# Fitting an antibody to the loops and strands of CsgC

An aspartate sits in a loop of CsgC, a curli assembly protein from Methylobacterium, with arginines and a stretch of strands nearby. This is the surface our antibody Fv faces.

Target sequence: MPSLTVDPPVLCRVVESRSAETTRLALRVEAPRGTAGRYSLVVRKSDPAGTATMQQGGGFDLAPGETRDVGNLTVSVLPNGQLRIDASVLIDGRKINCGHISIYDL

Starting antibody: VH: QVQLVQSGAEVKKPGASVKVSCKASGYTFTYYAMHWVRQAPGQGLEWMGWIDIGDGTPNYAQKVQGRVTMTADTSTSTAYMDLRSLRSDDTAVYYCARSDHDIGGFVWGQGTTVTVSS VL: DIVMTQTPLSLSVTPGQPASISCKSSQSLLWSLGITELYWYLQKPGQPPQLLIYEVSNRFSGVPDRFSGSGSGTDFTLKISRVEAEDVGIYYCMQGLEAPVTFGQGTKVEIK

Backbone model:
Amino acid sequence: MPSLTVDPPVLCRVVESRSAETTRLALRVEAPRGTAGRYSLVVRKSDPAGTATMQQGGGFDLAPGETRDVGNLTVSVLPNGQLRIDASVLIDGRKINCGHISIYDL
Amino acid sequence: QVQLVQSGAEVKKPGASVKVSCKASGYTFTYYAMHWVRQAPGQGLEWMGWIDIGDGTPNYAQKVQGRVTMTADTSTSTAYMDLRSLRSDDTAVYYCARSDHDIGGFVWGQGTTVTVSS
Amino acid sequence: DIVMTQTPLSLSVTPGQPASISCKSSQSLLWSLGITELYWYLQKPGQPPQLLIYEVSNRFSGVPDRFSGSGSGTDFTLKISRVEAEDVGIYYCMQGLEAPVTFGQGTKVEIK
């Protein structure tokens, strides 16, 4: 019998939505049971205008069954640009990877 | 304001047990794990384990595995650490601690002195 | 487990002189770009640890500016620019990145 995976205290992912020249990024966290923790959302931009790093972090308290966008960033990316996104949650020494995503603007 | 208030000092004989309490206030108790850390006289801080209050699941440090039980009563917002088969080298100050989600690190209780002597 | 190693384990300092404490971790404490899970505590006799520095270099509220932290990755330093009598105690580094939470051995600071 394979071992059951231990349920993480939260599930998380980066949600992306694009408009003309802007990209909105949200760090979405789902808490099956009530949970508090810290999040980090880091976005590295590289485009013809240059490079930039934007970051957001903070604490959260989520009620049982709550889903929340705990982090939100909006980025302007010129054509042929690239975004690298690194998002995670830290709960009592448990790191939960919410995705390392590279997004290309073609 | 987050507060962790621990039970009073204990004097025990070898082979006995001790149960230390930690009453939490100023936050939602079930959203956080509770850590236990001890410090023998003249020694450093030693992590003993933690309990995830939300589901009651403990995790114990190897050195105390088999002798410790960590529990919580969510109706009184109180965490407990029960250490059995006491030895003289269990003489220490025992702290409860919670993660601080604003700045990281721990918020500490005031400590409970446990003395094990024959 | 992340091993935290402090040096020296003891310092005897003339009042008004600087002190420096090193903390090395067995692996990087970087959680995220710009956030490193390294903390400094001062423990005075009979008291629980008091937070001095969070996330490597940020002084906690009310901590005098003679305390400063620096470092990155695995190598960290706490400096006290001029040691005063109230600075006597045991200094600990702590990592909050991975359970089990671990501490340096402590550095006892005394006045000569």

Every structure and outcome here comes from computation, not measurement. Numbering runs sequentially along each chain, and antibody residues are marked heavy-chain or light-chain. Each variant is compared with its parent, the best design so far, and its substitutions carry forward only if it improves on that parent.

## The heavy chain around target Asp92 and Ala36

The first variant changes heavy-chain Ser99 to Thr and His101 to Lys, both in CDR-H3. The serine hydrogen-bonds to target Asp92, while the histidine lies along target Ala36, Gly37 and Arg38, bonding to the Ala36 backbone. The predicted result is improved binding, and this becomes the parent.

Threonine keeps the bond to Asp92, and lysine rests against target Ala36 and Asp61. A positive charge near Asp61 may help, as may a more constrained hydroxyl near Asp92, but the effects cannot be separated.

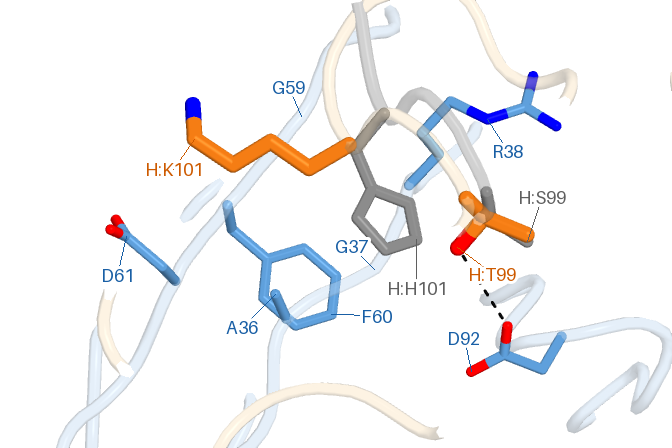
Heavy-chain Ser99 to Thr and His101 to Lys, with old side chains gray, new ones orange, and target residues including Ala36, Asp61 and Asp92 blue. Here and below, any dashes link polar atoms that lie close in one sampled model; the discussion ignores those that don't recur across predictions.

Next come heavy-chain Tyr31 to Arg and Tyr32 to Phe, with light-chain Ile35 to Arg. Tyr31 covers target Gly34, Thr35 and Asp61 through Pro64, both tyrosines contact target Ala36, and the isoleucine grazes target Arg38 and Ser40. The model suggests that binding diminishes greatly.

No reliable pose emerges. Losing a broad aromatic contact and adding positive charge near Arg38 are both plausible causes.

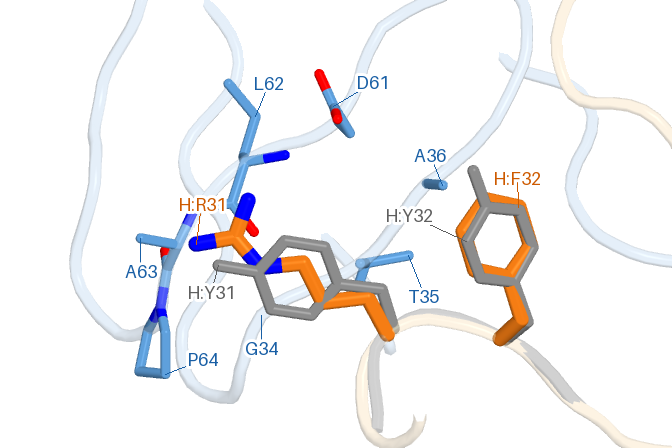
Heavy-chain Tyr31 to Arg and Tyr32 to Phe, overlaid on the parent's pose beside target Gly34 to Ala36 and Asp61 to Pro64.

## The edges at target Arg33 and Val42

Heavy-chain Asp55 to Thr replaces a salt-bridge partner of target Arg33, while heavy-chain Ile103 to Gly removes a side chain that skims target Arg38. Relative to the parent, the computed association weakens.

Threonine still touches Arg33 but cannot pair with its charge, a likely cost. Hydrogen bonds from heavy-chain His35 to target Asp92 and light-chain Tyr39 to target Arg38 also disappear, although the heavy-chain Ala33 backbone gains a bond to Asp92.

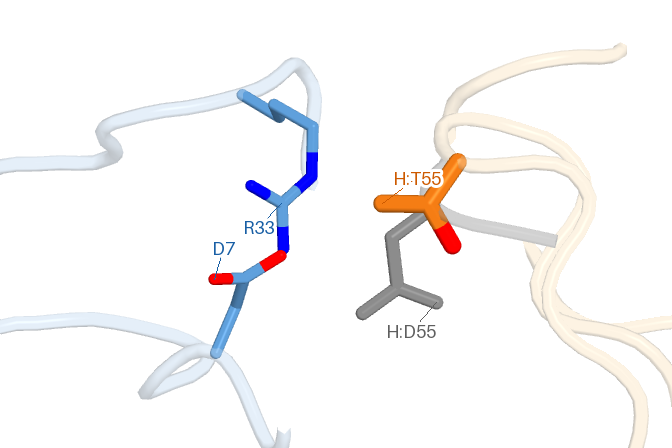
Heavy-chain Asp55 to Thr, with target Asp7 and Arg33.

Another variant pairs heavy-chain Ile103 to Thr, near target Arg38, with light-chain Leu33 to Gly, where the leucine leans on target Val42 and Gln55. It is predicted to engage CsgC about as tightly as the parent, which stays.

Both new residues make only glancing contact, suggesting that the leucine's bulk is dispensable, unless the threonine offsets its loss.

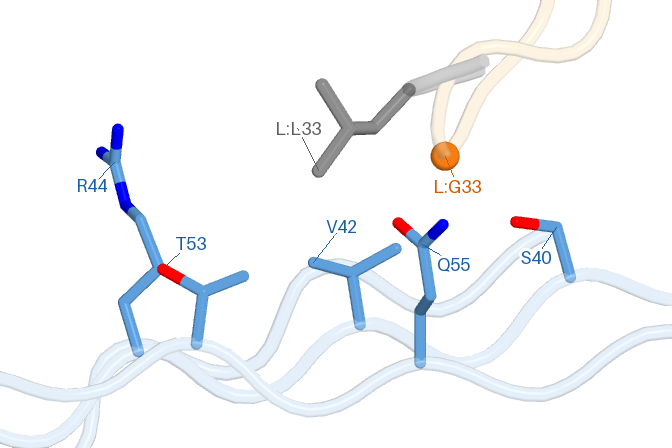
Light-chain Leu33 to Gly, with target Ser40, Val42 and Gln55.

Light-chain Leu33 to Gln, Ile35 to Gln and Ala99 to Tyr arrive together. The leucine meets target Val42 and Gln55, the isoleucine brushes Arg38 and Ser40, and the alanine just reaches Gly93. Modelled binding is impaired.

Light-chain Gln33 contacts Gln55 but not Val42, and Gln35 remains peripheral. The tyrosine settles against target Asp92 and Gly93, bonding to the Asp92 backbone. These contacts reveal no clear culprit.

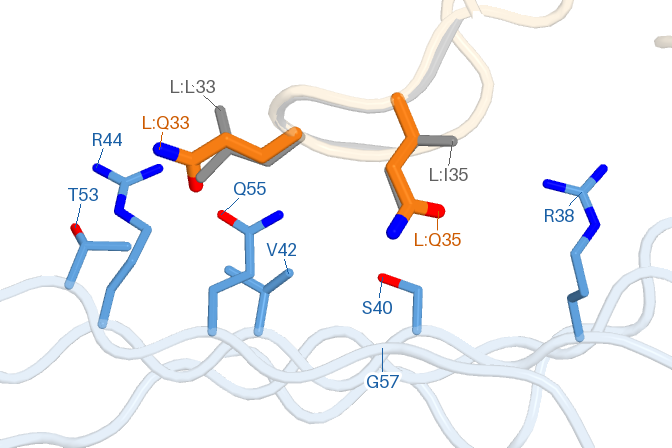
Light-chain Leu33 to Gln and Ile35 to Gln, with target Arg38, Ser40, Val42 and Gln55.

Heavy-chain Tyr31 to Phe removes the hydroxyl from the ring covering target Gly34, Thr35 and Asp61 through Pro64. Alongside it, heavy-chain Asp52 to Leu replaces an acid bridging target Arg33 and Arg94. The prediction is weaker binding.

Phenylalanine reproduces the tyrosine's contacts, whereas leucine hardly reaches Arg94. The lost charge pairing is the likelier explanation.

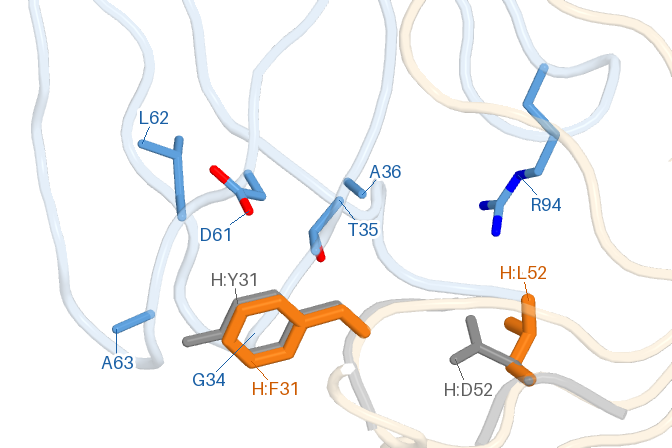
Heavy-chain Tyr31 to Phe and Asp52 to Leu, with target Gly34, Thr35, Asp61 and Arg94.

## Across the strands around target Arg38

Heavy-chain Thr99 to Tyr and Lys101 to Gln alter, respectively, a hydrogen-bond partner of target Asp92 and a neighbor of target Ala36 and Asp61. According to the model, binding likely falls sharply.

Tyrosine presses against Asp92 but bonds to target Arg38 instead, and light-chain Tyr39 loses its own bond to that arginine. Glutamine shifts to target Gly37. The ring may be too long to place its hydroxyl where threonine does.

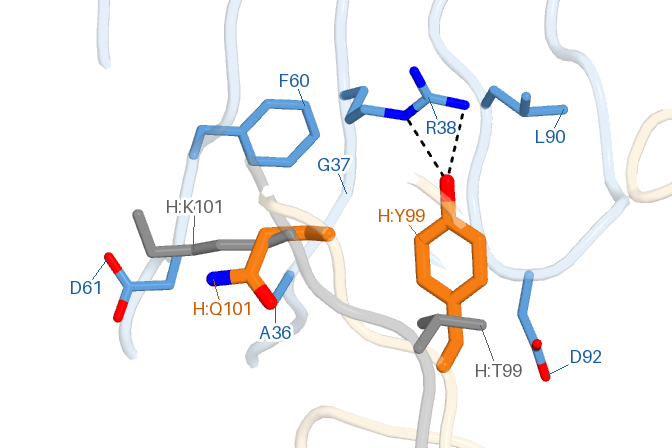
Heavy-chain Thr99 to Tyr and Lys101 to Gln, with target Gly37, Arg38, Asp61 and Asp92.

Light-chain Leu33 to Pro changes the residue facing target Val42 and Gln55, and light-chain Gly96 to Leu adds bulk at the fringe of target Leu90 and Gly93. The predicted association is essentially unaltered, so neither is kept.

Proline retains Val42 and makes a backbone hydrogen bond with Gln55, while the new leucine remains marginal. The interface seems to gain and lose little.

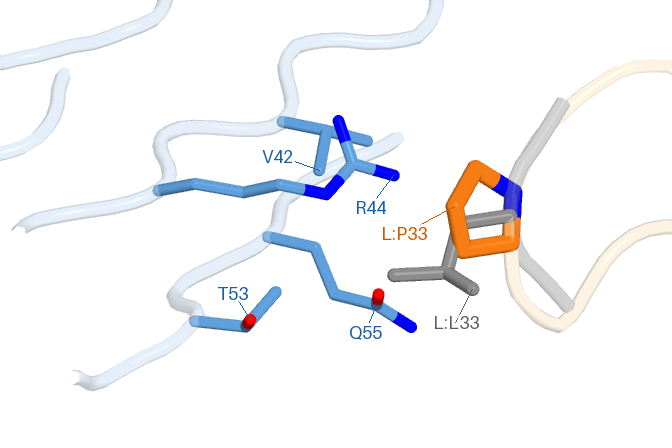
Light-chain Leu33 to Pro, with target Val42, Arg44, Thr53 and Gln55.

The next variant combines heavy-chain Tyr31 to Arg and Lys101 to Phe with light-chain Trp31 to Glu. The tyrosine and lysine both contact target Ala36 and Asp61. The tryptophan spans target Arg38 through Ser40, Val89, Leu90 and Lys95, and bonds to Ser88. This antibody is expected to hold CsgC far less tightly than the parent does.

The model cannot place it with confidence. Trading broad rings for charged side chains probably removes much of the packing.

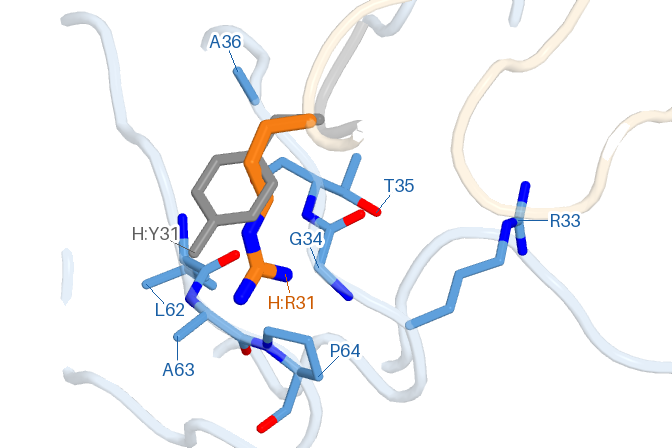
Heavy-chain Tyr31 to Arg, overlaid on the parent's pose near target Arg33 to Ala36 and Leu62 to Pro64.

## Where both chains meet the target's Asp92 loop

Heavy-chain Ala33 to Gly comes with light-chain Gly96 to Asn and Ala99 to Gln. All the original residues only skim the target, around Leu90, Asp92 and Gly93. Predicted binding is improved, and all three substitutions enter the parent.

Glutamine hydrogen-bonds to the Asp92 backbone, while glycine and asparagine touch lightly. That bond may help, but tyrosine makes it too in an earlier, weaker variant, so the side chain's fit or the accompanying substitutions probably matter as well.

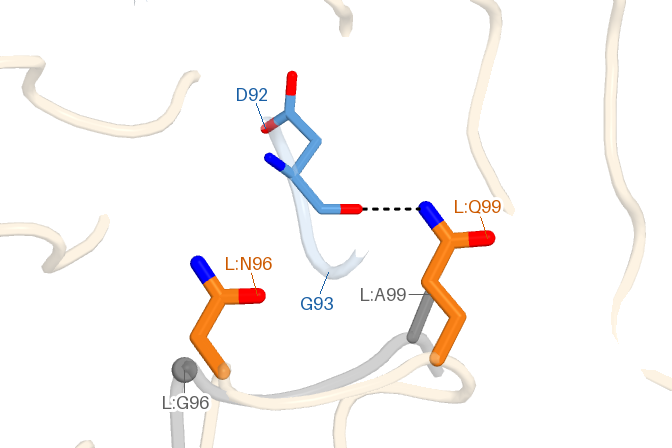
Light-chain Ala99 to Gln and Gly96 to Asn, with target Asp92 and Gly93.

Light-chain Leu33 to Tyr and Leu97 to Tyr follow. The first leucine contacts target Val42 and Gln55, and the second grazes Leu90, Gly93 and Lys95. The computed verdict is much weaker binding.

Light-chain Tyr33 keeps Val42 but swaps Gln55 for target Thr53, and light-chain Tyr97 bonds to Lys95. Across the interface, heavy-chain Tyr31 loses target Ala63 and Pro64, hinting that the added bulk shifts the antibody.

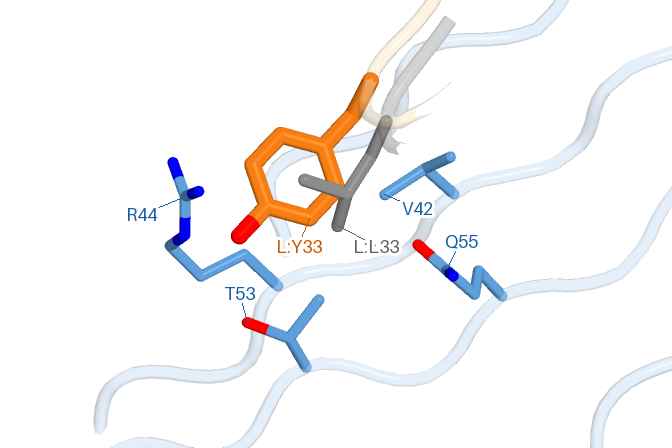
Light-chain Leu33 to Tyr, with target Val42, Thr53 and Gln55.

Heavy-chain Thr99 to Asp and light-chain Ser32 to Gly replace hydrogen-bond partners of target Asp92 and Ser40, respectively. From what the model says, the pair likely diminishes binding severely.

The new aspartate bonds to the target loop's backbone but puts negative charge beside Asp92, which loses its bond to heavy-chain His35. Glycine makes no lasting contact. Repulsion probably compounds the missing hydroxyls.

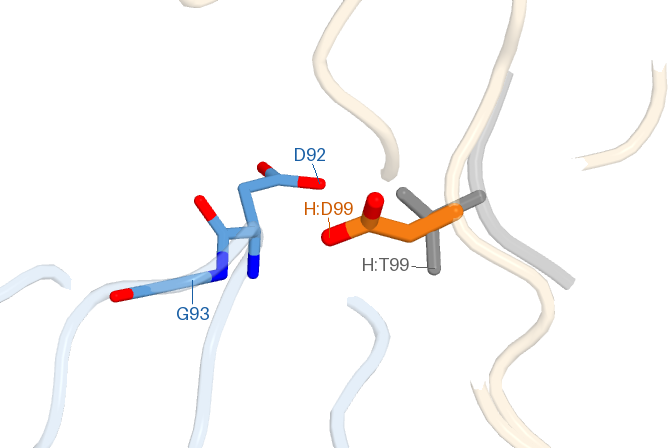
Heavy-chain Thr99 to Asp, with target Asp92 and Gly93.

## The strand face and its charged neighbors

Heavy-chain Lys101 to Ala shortens the side chain beside target Ala36 and Asp61. Light-chain Trp31 to Phe shrinks the ring that spans the strands and bonds to target Ser88. Together they weaken the modelled association.

Alanine makes a backbone hydrogen bond with target Arg38. Phenylalanine keeps most of the packing and gains a backbone bond with target Lys95, but loses Arg38 and the Ser88 bond. Tryptophan's size and ring NH may both matter, though losing lysine could also contribute.

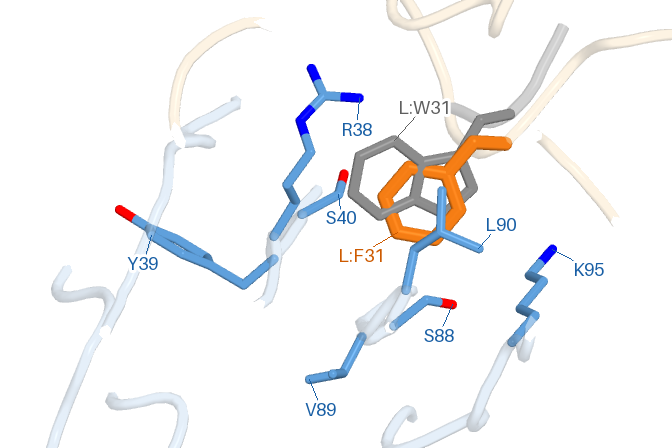
Light-chain Trp31 to Phe, with target Arg38 to Ser40, Ser88 to Leu90, and Lys95.

Heavy-chain His35 to Asp and light-chain Glu55 to Gly replace a hydrogen-bond partner of target Asp92 and a salt-bridge partner of target Arg38. The variant is predicted to bind less tightly than the parent.

Neither replacement keeps a stable contact, and heavy-chain Thr99 also lets go of Asp92. Both target charges are probably left less well satisfied.

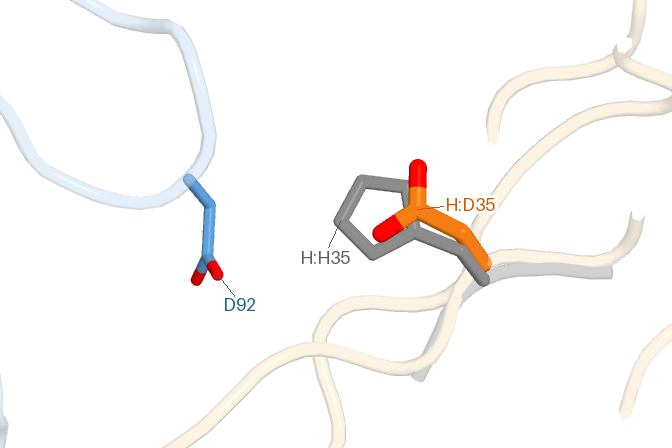
Heavy-chain His35 to Asp, with target Asp92.

Heavy-chain Asp52 to Tyr changes the acid between target Arg33 and Arg94, while light-chain Gln99 to His changes a partner of the target Asp92 backbone. Binding is impaired in the model.

Histidine preserves that bond, and tyrosine finds target Pro9, Gly34 and Thr35. But the aspartate's salt bridges vanish, as does the one from heavy-chain Asp55 to Arg33. The new contacts apparently cannot replace charge pairing.

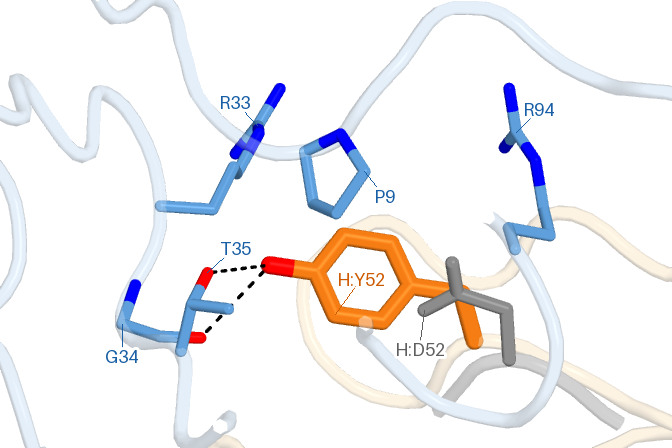
Heavy-chain Asp52 to Tyr, with target Pro9, Arg33, Gly34, Thr35 and Arg94.

Next are heavy-chain Thr99 to Arg, at the hydrogen bond to target Asp92, and light-chain Leu97 to Phe, at a faint contact with target Leu90, Gly93 and Lys95. The prediction is a large loss of binding.

Arginine lies against Asp92 without forming a salt bridge and brings its charge close to target Arg38. Phenylalanine finds no consistent partner. Crowding and repulsion at heavy-chain position 99 are plausible causes.

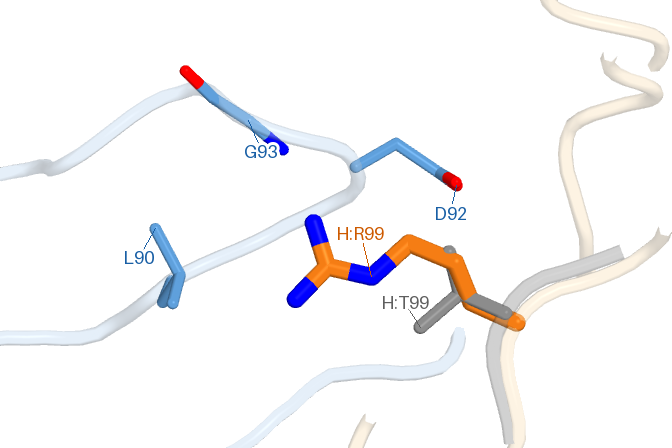
Heavy-chain Thr99 to Arg, with target Leu90, Asp92 and Gly93.

## The flanks covered by CDR-H1 and CDR-L1

Heavy-chain Tyr31 to Val removes the ring over target Gly34, Thr35 and Asp61 through Pro64, and light-chain Ser32 to Asn changes the partner of target Ser40. The model indicates that binding likely diminishes.

Asparagine still bonds to Ser40. Valine keeps Gly34, Thr35 and the backbone bond to target Ala36, but misses Asp61 through Pro64, so its shorter reach is the likelier cost.

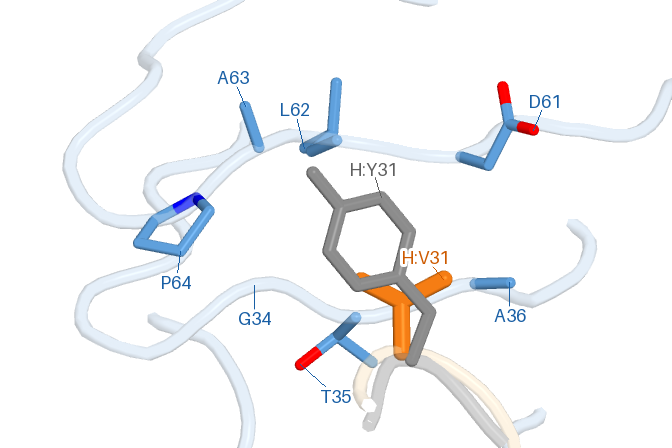
Heavy-chain Tyr31 to Val, with target Gly34 to Ala36 and Asp61 to Pro64.

Heavy-chain Ile103 to Thr and light-chain Leu33 to Pro now appear together. The isoleucine skims target Arg38, and the leucine contacts target Val42 and Gln55. Relative to the parent, the predicted association strengthens, and both are kept.

Threonine remains peripheral and proline holds Val42. Elsewhere, heavy-chain Trp50 gains a hydrogen bond to target Asp92, and heavy-chain Lys101 reaches target Phe60. Each substitution appears earlier in a neutral variant of a different parent, so the benefit may depend on context; their own contacts do not explain it.

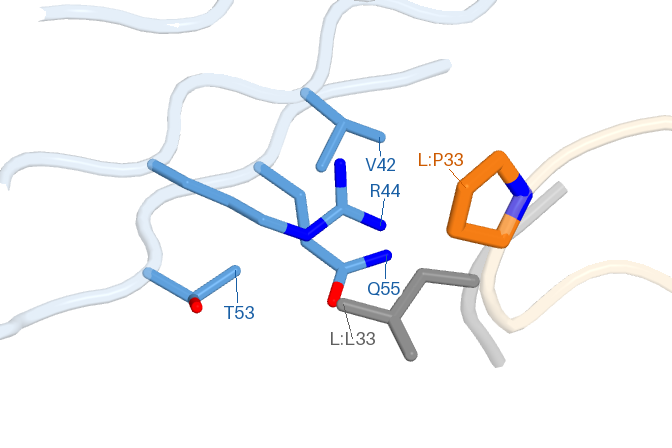
Light-chain Leu33 to Pro, beside target Val42, Arg44, Thr53 and Gln55.

## What CsgC wants from a binder

That variant is the best overall, with a confidently modelled interface and far better predicted binding than the start. It carries heavy-chain Ala33 to Gly, Ser99 to Thr, His101 to Lys and Ile103 to Thr, plus light-chain Leu33 to Pro, Gly96 to Asn and Ala99 to Gln.

Final antibody: VH: QVQLVQSGAEVKKPGASVKVSCKASGYTFTYYGMHWVRQAPGQGLEWMGWIDIGDGTPNYAQKVQGRVTMTADTSTSTAYMDLRSLRSDDTAVYYCARTDKDTGGFVWGQGTTVTVSS VL: DIVMTQTPLSLSVTPGQPASISCKSSQSLLWSPGITELYWYLQKPGQPPQLLIYEVSNRFSGVPDRFSGSGSGTDFTLKISRVEAEDVGIYYCMQNLEQPVTFGQGTKVEIK

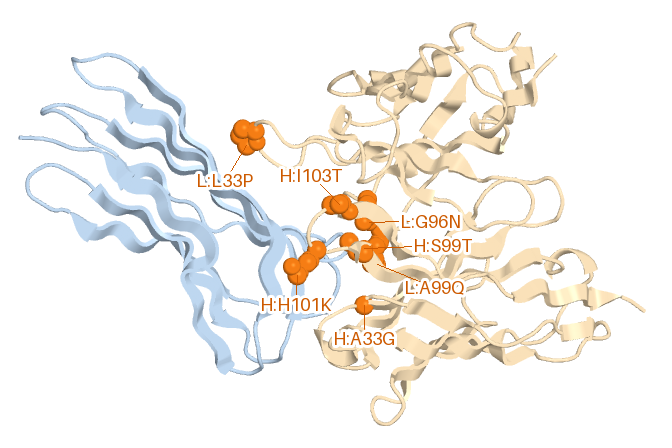
The whole final complex, with the target pale blue, the antibody pale orange and side chains that differ from the start as orange spheres.

Because substitutions always come in groups, each preference is an inference. Around target Asp92, the predictions favor neutral hydrogen-bond donors: heavy-chain His35, Trp50 and a compact Thr99, with light-chain Gln99 reaching the backbone. They favor acids opposite the arginines, with heavy-chain Asp52 and Asp55 at the target's Arg33 and Arg94 patch, and light-chain Glu37 and Glu55 at target Arg38.

For packing, they favor an aromatic ring at heavy-chain position 31, tryptophan at light-chain position 31, and heavy-chain Lys101 beside target Asp61. A small polar residue at light-chain position 32 suits target Ser40, and proline at light-chain position 33 suffices for target Val42.

The predictions disfavor bulk or charge at heavy-chain position 99, charged replacements for the aromatic ring at either position 31, and giving up salt bridges for extra surface contact.